Nanobody design against a DUF7455 domain-containing protein

The target, a DUF7455 domain-containing protein from Actinomycetota (possibly one domain of it): MSSQITMEQTPLNSLDRCDRCGAQAYVRAILVSGGQLLFCSHHAKSYAEGLKPVAAVIQDETQKLANQAAN

The starting nanobody: QVQLAESGGGLVQAGGSLRLSCAASGRTSGIIVMGWFRQAPGKERDFVAGIRRYGGRTYYADSVKGRFTITRDNYKNTLYLQMDSLKPEDTAVYYCKGFGVDLDTFREDDVWGQGTLVTVSS

The predicted pose of the binder on its target:
């Protein structure tokens, strides 16, 4: 894995899986090191405080869950 | 601790193919991405290909797209790199790498294999 990942605006989809549990990811954290972590909505919440000192970017797409539930 | 062991390197003529393997052993649950890097004589290690643990999303350096294919067998904890249409400039020591993150502390802990030599003759 490259240590430099372009700051990413690419939408998350069903191929993107939570690095903790394998469920569909809705949050991407780009680390200050350049690494990328992916989380489902549950683990994104669980890890939010721990991510603060190491995350450069948080891309949060959990609104997709609210839209799906409204249907 | 995680250990990575590469195999499959060798001498091949230009246009030929090789398949590299990387067997992971030990506590592999913290590795979220595995990949291949290569180092030609006198150069820095360059990224070749990577694959995420879940979902199978893959990444390739532009220089190998369309020629190399990374795959992963989660039952065997083994990473593969199929290298087709090999060129002399692909000559390098190929290293397997695991990107690990402790999700309790977010400590990053990369692990490297020992390398396997690929030589492509013209």

The site had a polar side and a hydrophobic side. CDR2 faced a charged target loop, where binder R52 and R57 formed salt bridges with D19 and D16, respectively. CDR3 laid V101, L103 and F106 across a strand-and-helix surface that included target L37, F39, Y47 and L51.

Numbering is sequential along each chain and follows no antibody scheme. Nothing was tested at the bench, so all structures and effects on binding are a model's predictions.

Step 1. I32R, R57V and Y59V in the binder were together predicted to be harmful. The variant could not be placed with confidence. In the parent, R57 had a salt bridge to target D16 and a hydrogen bond to N13, neither of which a valine side chain can make, although the other two changes may have shared the blame.

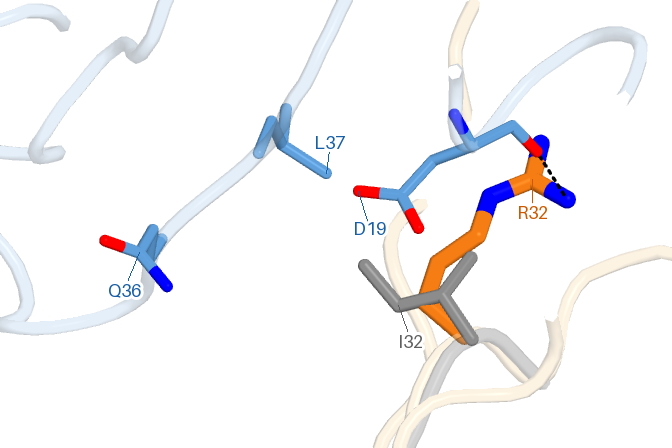
I32R near target D19, Q36 and L37, with the old side chain in gray, the new one in orange and target residues in blue. Here and below, any dashes link polar atoms that lie close in one sampled model; the discussion ignores those that don't recur across predictions.

Step 2. With Y54G, R57S and L103V, predicted binding was greatly reduced, and no reliable complex emerged. Binder Y54 had rested against target R17, D19 and G22, and L103 against R20, F39 and Y47. All three replacements were smaller, so they probably thinned both sides of the interface at once.

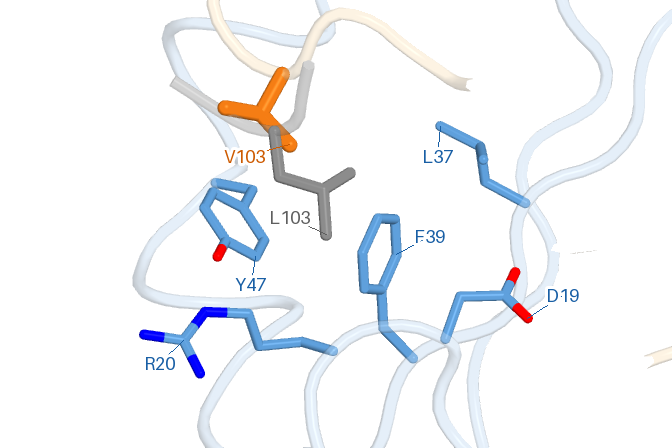
L103V, overlaid on the parent's pose, with target D19, R20, L37, F39 and Y47.

Step 3. R52Y, G55V and E108N were predicted to be severely damaging. The binding mode became uncertain, leaving only the old contacts to reason from. Binder R52 had linked target D19 to the Q36 backbone, and E108 had hydrogen-bonded to target S33. Tyrosine lacks the charge to pair with D19, a plausible part of the loss.

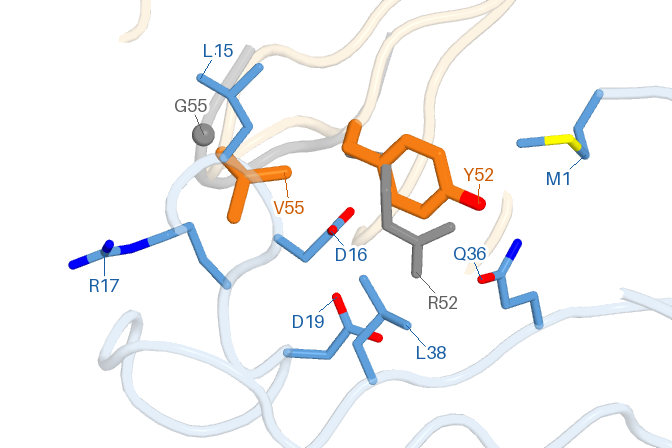
R52Y and G55V, overlaid on the parent's pose, with target residues including L15, R17, D19 and Q36.

Step 4. G55D with R57K was expected to reduce affinity sharply. The model found no convincing placement. Binder G55 had skimmed target L15 and R17, so aspartate there may have crowded the loop or been repelled by nearby D16. Lysine kept the charge at 57 but lacked arginine's broad hydrogen-bonding group.

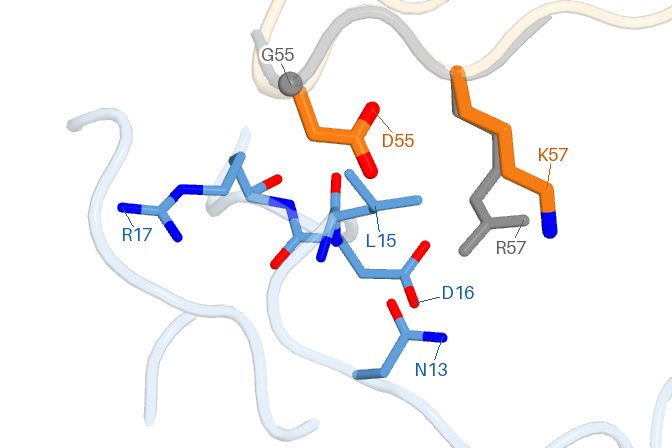
R57K and G55D, overlaid on the parent's pose, beside target N13, L15, D16 and R17.

Step 5. Y59N and F99H were predicted to be helpful, and this variant became the parent. Binder Y59 had grazed target Q36 and F99 had lain against target G35, yet neither replacement held a steady contact. Elsewhere, binder R53 gained a hydrogen bond to the D19 backbone. The benefit may have been indirect, since contacts at the changed positions did not explain it.

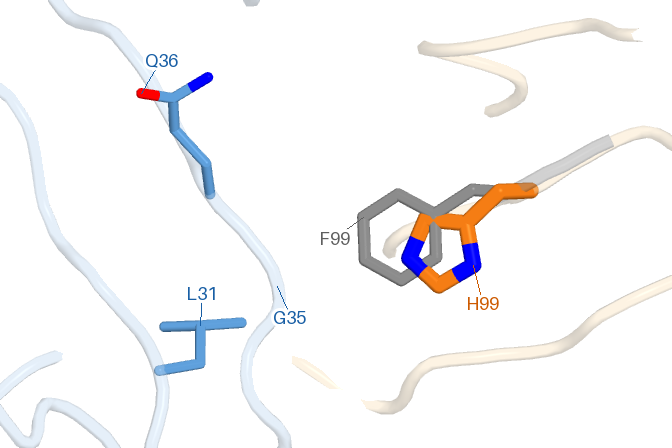
F99H near target L31, G35 and Q36.

Step 6. N59Y with V101I left predicted binding essentially unchanged, and the parent was retained. The restored tyrosine touched target Q4, while isoleucine kept valine's contact with target L37 and also reached L31. Either the added contacts counted for little, or the two changes offset each other.

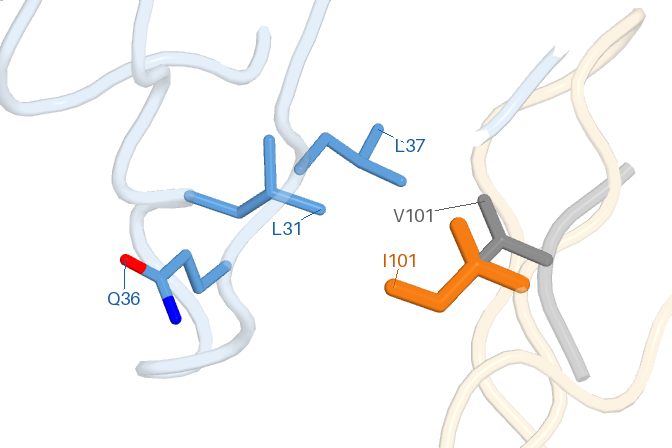
V101I beside target L31, Q36 and L37.

Step 7. R52P and G55S were predicted to be damaging. Proline gave up the salt bridge to target D19 and the hydrogen bond to the Q36 backbone, and binder R53 also let go of D19. The new serine bonded to the target L15 backbone and touched R17, apparently too little to compensate.

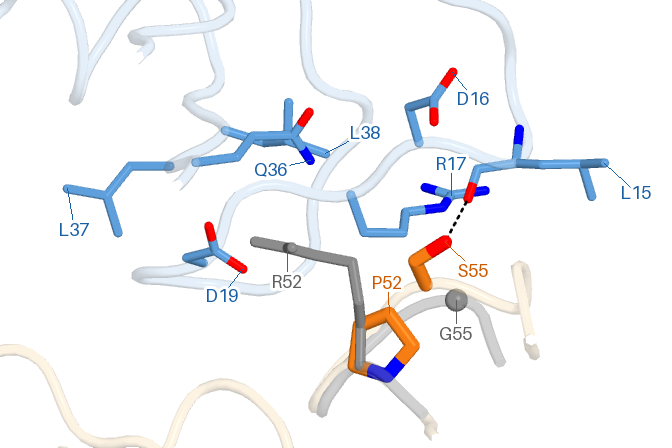
R52P and G55S with target residues including L15, R17, D19, Q36 and L38.

Step 8. With I32R, R53K and Y54R, predicted binding was improved, and all three were carried forward. Binder K53 lost the hydrogen bond to the target D19 backbone, but R32 and R54 each made one. Surrounding this acidic residue with positively charged donors probably helped. Binder V33 also picked up I5 and M7 in the target's N-terminal tail, and framework F37 met S3.

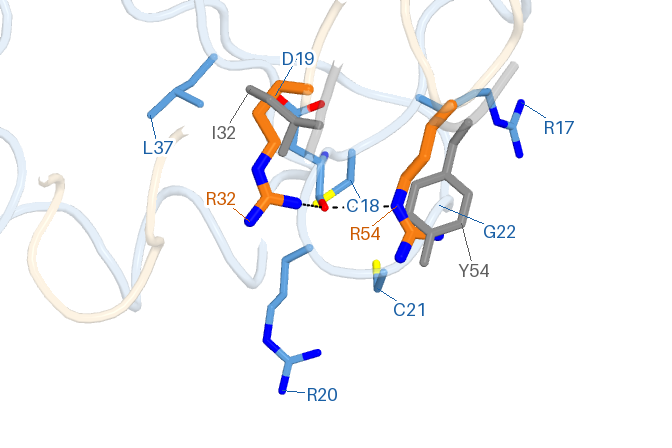
Y54R and I32R with the target loop from R17 to G22, and L37.

Step 9. R54F and N59Y were expected to reduce affinity. Phenylalanine still lay along the target loop but could not hydrogen-bond to the D19 backbone. In this parent, N59 had bonded to the target T6 backbone and touched M7 and E8, whereas tyrosine met only I5. Binder V33 and F37 also lost tail contacts, so either region could have accounted for the decline.

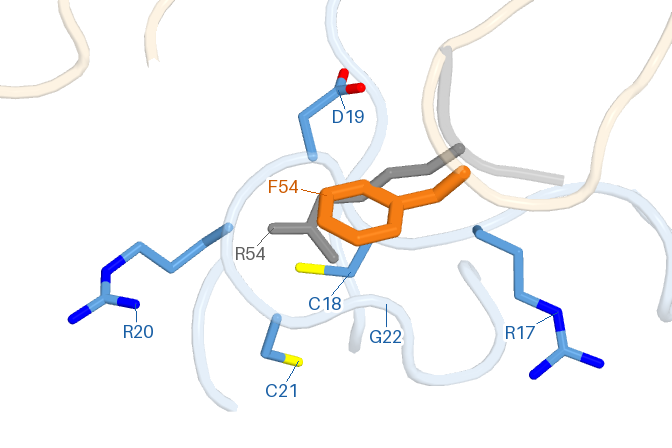
R54F against target R17, C18, D19, R20, C21 and G22.

Step 10. The combination of R54E, K97S and F106I was predicted to be very harmful, and it gave no trustworthy structure. Glutamate would have brought a negative charge toward target D19, and serine was probably too short for K97's bond to the target S3 backbone. Isoleucine replaced a ring that had spanned target L37, Y47, G50, L51 and V54.

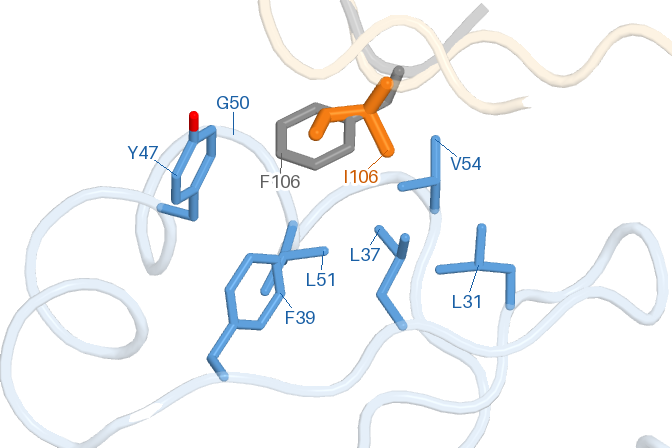
F106I among target L31, L37, F39, Y47, G50, L51 and V54.

Step 11. After R52N and R57K, predicted binding was much reduced. The nanobody adopted a different pose in which neither new residue steadily touched the target. The salt bridges to target D19 and D16 were both gone, suggesting that the arginines had helped orient CDR2 and that a lysine's charge was not enough to do so.

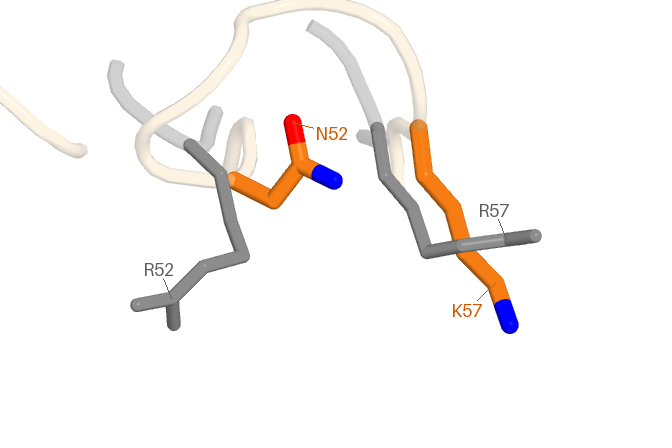
R52N and R57K, with the parent overlaid on the new pose and no target residue close enough to draw.

Step 12. R52A and E108T were expected to reduce affinity substantially. The model could not settle on a complex. Alanine removed the group that held target D19 and Q36, while threonine may have fallen short of S33. The same two binder positions had changed together in step 3, so their contributions remained entangled.

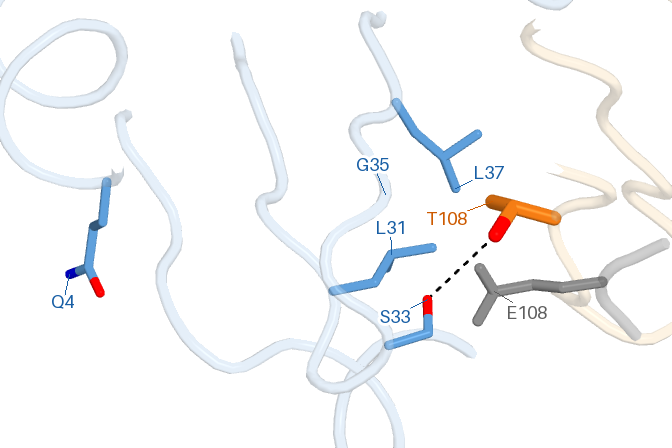
E108T near target Q4, L31, S33, G35 and L37.

Step 13. R54Y and H99F, both returns to starting residues, were predicted to be strongly damaging. Tyrosine, like phenylalanine in step 9, covered the loop without bonding to the target D19 backbone. F99 settled against target G35 again, while binder V33 and F37 lost their hold on I5. Histidine had only brushed the tail, but it may have accommodated it better.

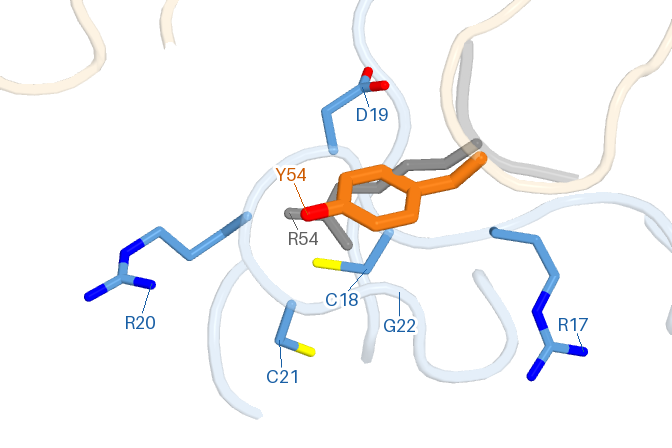
R54Y along the target loop from R17 to G22.

Step 14. G100R and V101I were predicted to be advantageous, making this the new parent. Isoleucine extended the contact from target L37 to L31 and G35, and binder R32 now reached L37 too, though binder D110 lost a hydrogen bond to Q4. R100 had no stable partner on the target. Fuller hydrophobic packing was a reasonable explanation, but V101I had brought no net gain in step 6 and could not take sole credit.

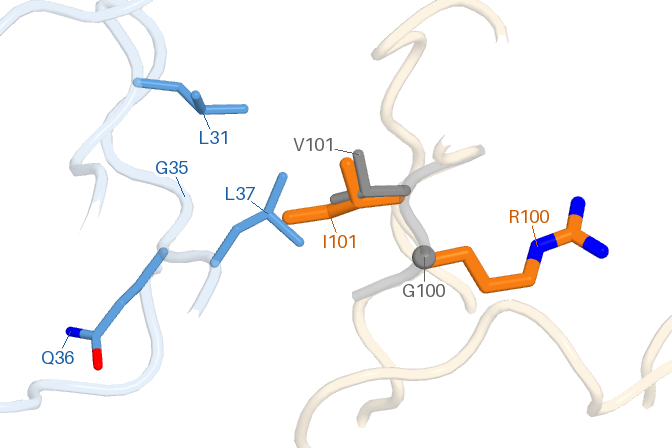
V101I and G100R with target L31, G35, Q36 and L37.

Step 15. With R52Q and L103T, predicted binding was reduced by a wide margin, and the nanobody's position was unresolved. Glutamine can donate hydrogen bonds but cannot form a salt bridge with target D19. Threonine, shorter and more polar than leucine, was probably a poor match for target L37, F39 and Y47.

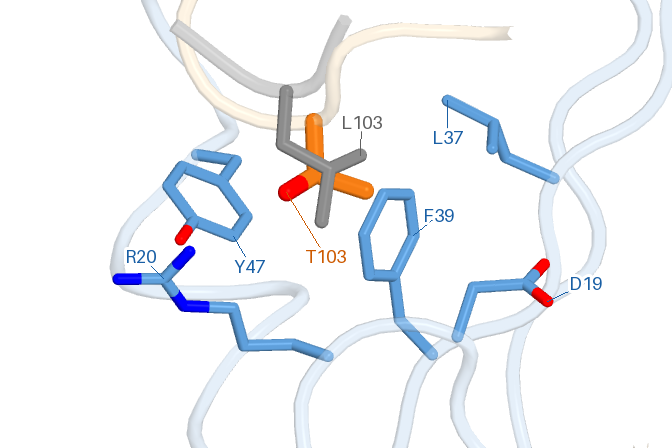
L103T beside target D19, R20, L37, F39 and Y47.

Step 16. Binder changes G35S and R57N were predicted to be tolerated, with no clear gain, and were not kept. Asparagine replaced the salt bridge to target D16 with a hydrogen bond and gave up N13 and L15. Serine made no lasting contact, and binder V33 and F37 shed some tail contacts. A positive charge at 57 therefore seemed dispensable in this parent.

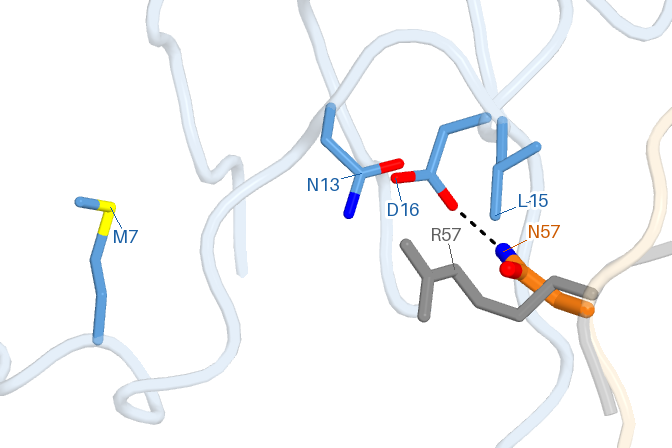
R57N near target M7, N13, L15 and D16.

Step 17. N59M and K97N were predicted to be harmless, and the parent stayed. Hydrogen bonds to the target T6 and S3 backbones disappeared, as did the contact between binder F47 and T6. That this cost so little suggested that these particular links to the tail were secondary.

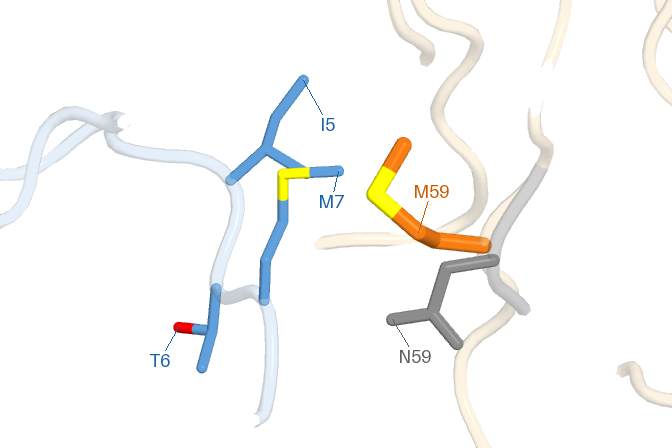
N59M beside target I5, T6 and M7.

Step 18. R52T with R54V was expected to reduce affinity greatly. Threonine retained only target M7, and valine only R17. Both positions thus lost D19 entirely, and the bond to the Q36 backbone went as well. Short, uncharged side chains apparently could not stand in for the arginines' polar network.

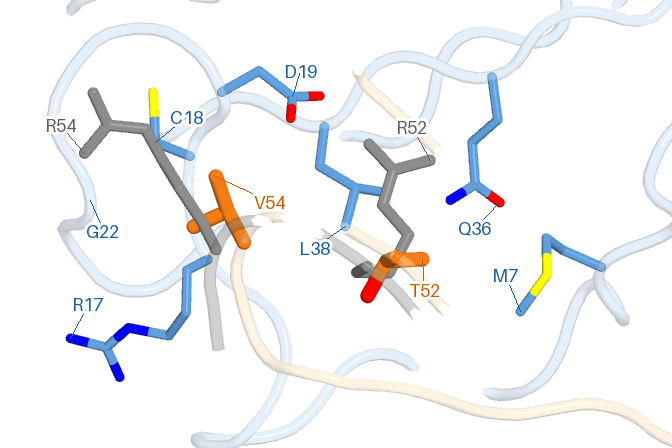
R54V and R52T with target residues including M7, R17, D19, G22 and Q36.

Step 19. R32E, V33M and F106Q were predicted to be highly damaging, with no dependable pose to inspect. Glutamate reversed a charge beside target D19, methionine added bulk near I5, and glutamine put a polar group where the ring had covered L37, Y47 and L51. Any of these could have contributed.

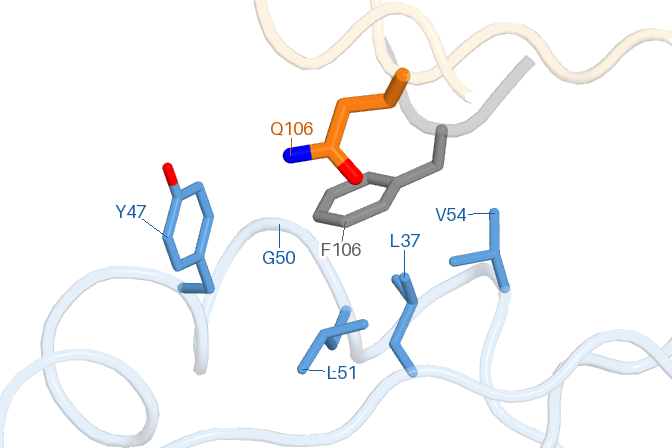
F106Q, overlaid on the parent's pose, with target L37, Y47, G50, L51 and V54.

The best design was the one made in step 14: QVQLAESGGGLVQAGGSLRLSCAASGRTSGIRVMGWFRQAPGKERDFVAGIRKRGGRTNYADSVKGRFTITRDNYKNTLYLQMDSLKPEDTAVYYCKGHRIDLDTFREDDVWGQGTLVTVSS

It carried I32R, R53K, Y54R, Y59N, F99H, G100R and V101I. Its predicted binding was greatly improved over the start, and its interface was modelled with confidence.

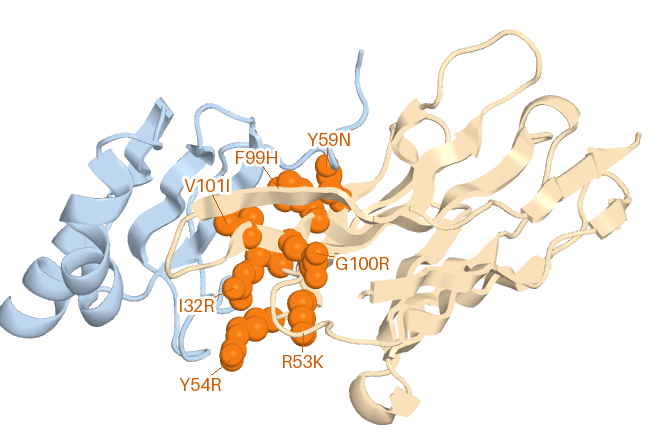
The whole final complex, with the target in pale blue, the binder in pale orange and side chains that differ from the start as orange spheres.

The predictions favored a binder that surrounded target D19 with arginines: R52 for the salt bridge and the bond to the Q36 backbone, and R32 and R54 for the D19 backbone. Every variant that replaced R52 or R54 fared worse. Changes always came in groups, however, so each residue's role remained an inference.

On the hydrophobic side, they favored substantial nonpolar side chains, with binder I101, L103 and F106 covering target L31, L37, F39, Y47 and L51, and binder E108 bonding to S33 at the edge. Histidine appeared preferable to phenylalanine at binder position 99. There was more freedom at 57, where arginine or asparagine could engage target D16, and at 59 and 97 along the target's tail. The changes to avoid, by these predictions, were removing R52, putting aromatic or short side chains at 54, placing acidic residues near the target's D16–D19 loop, and making 103 or 106 smaller or more polar.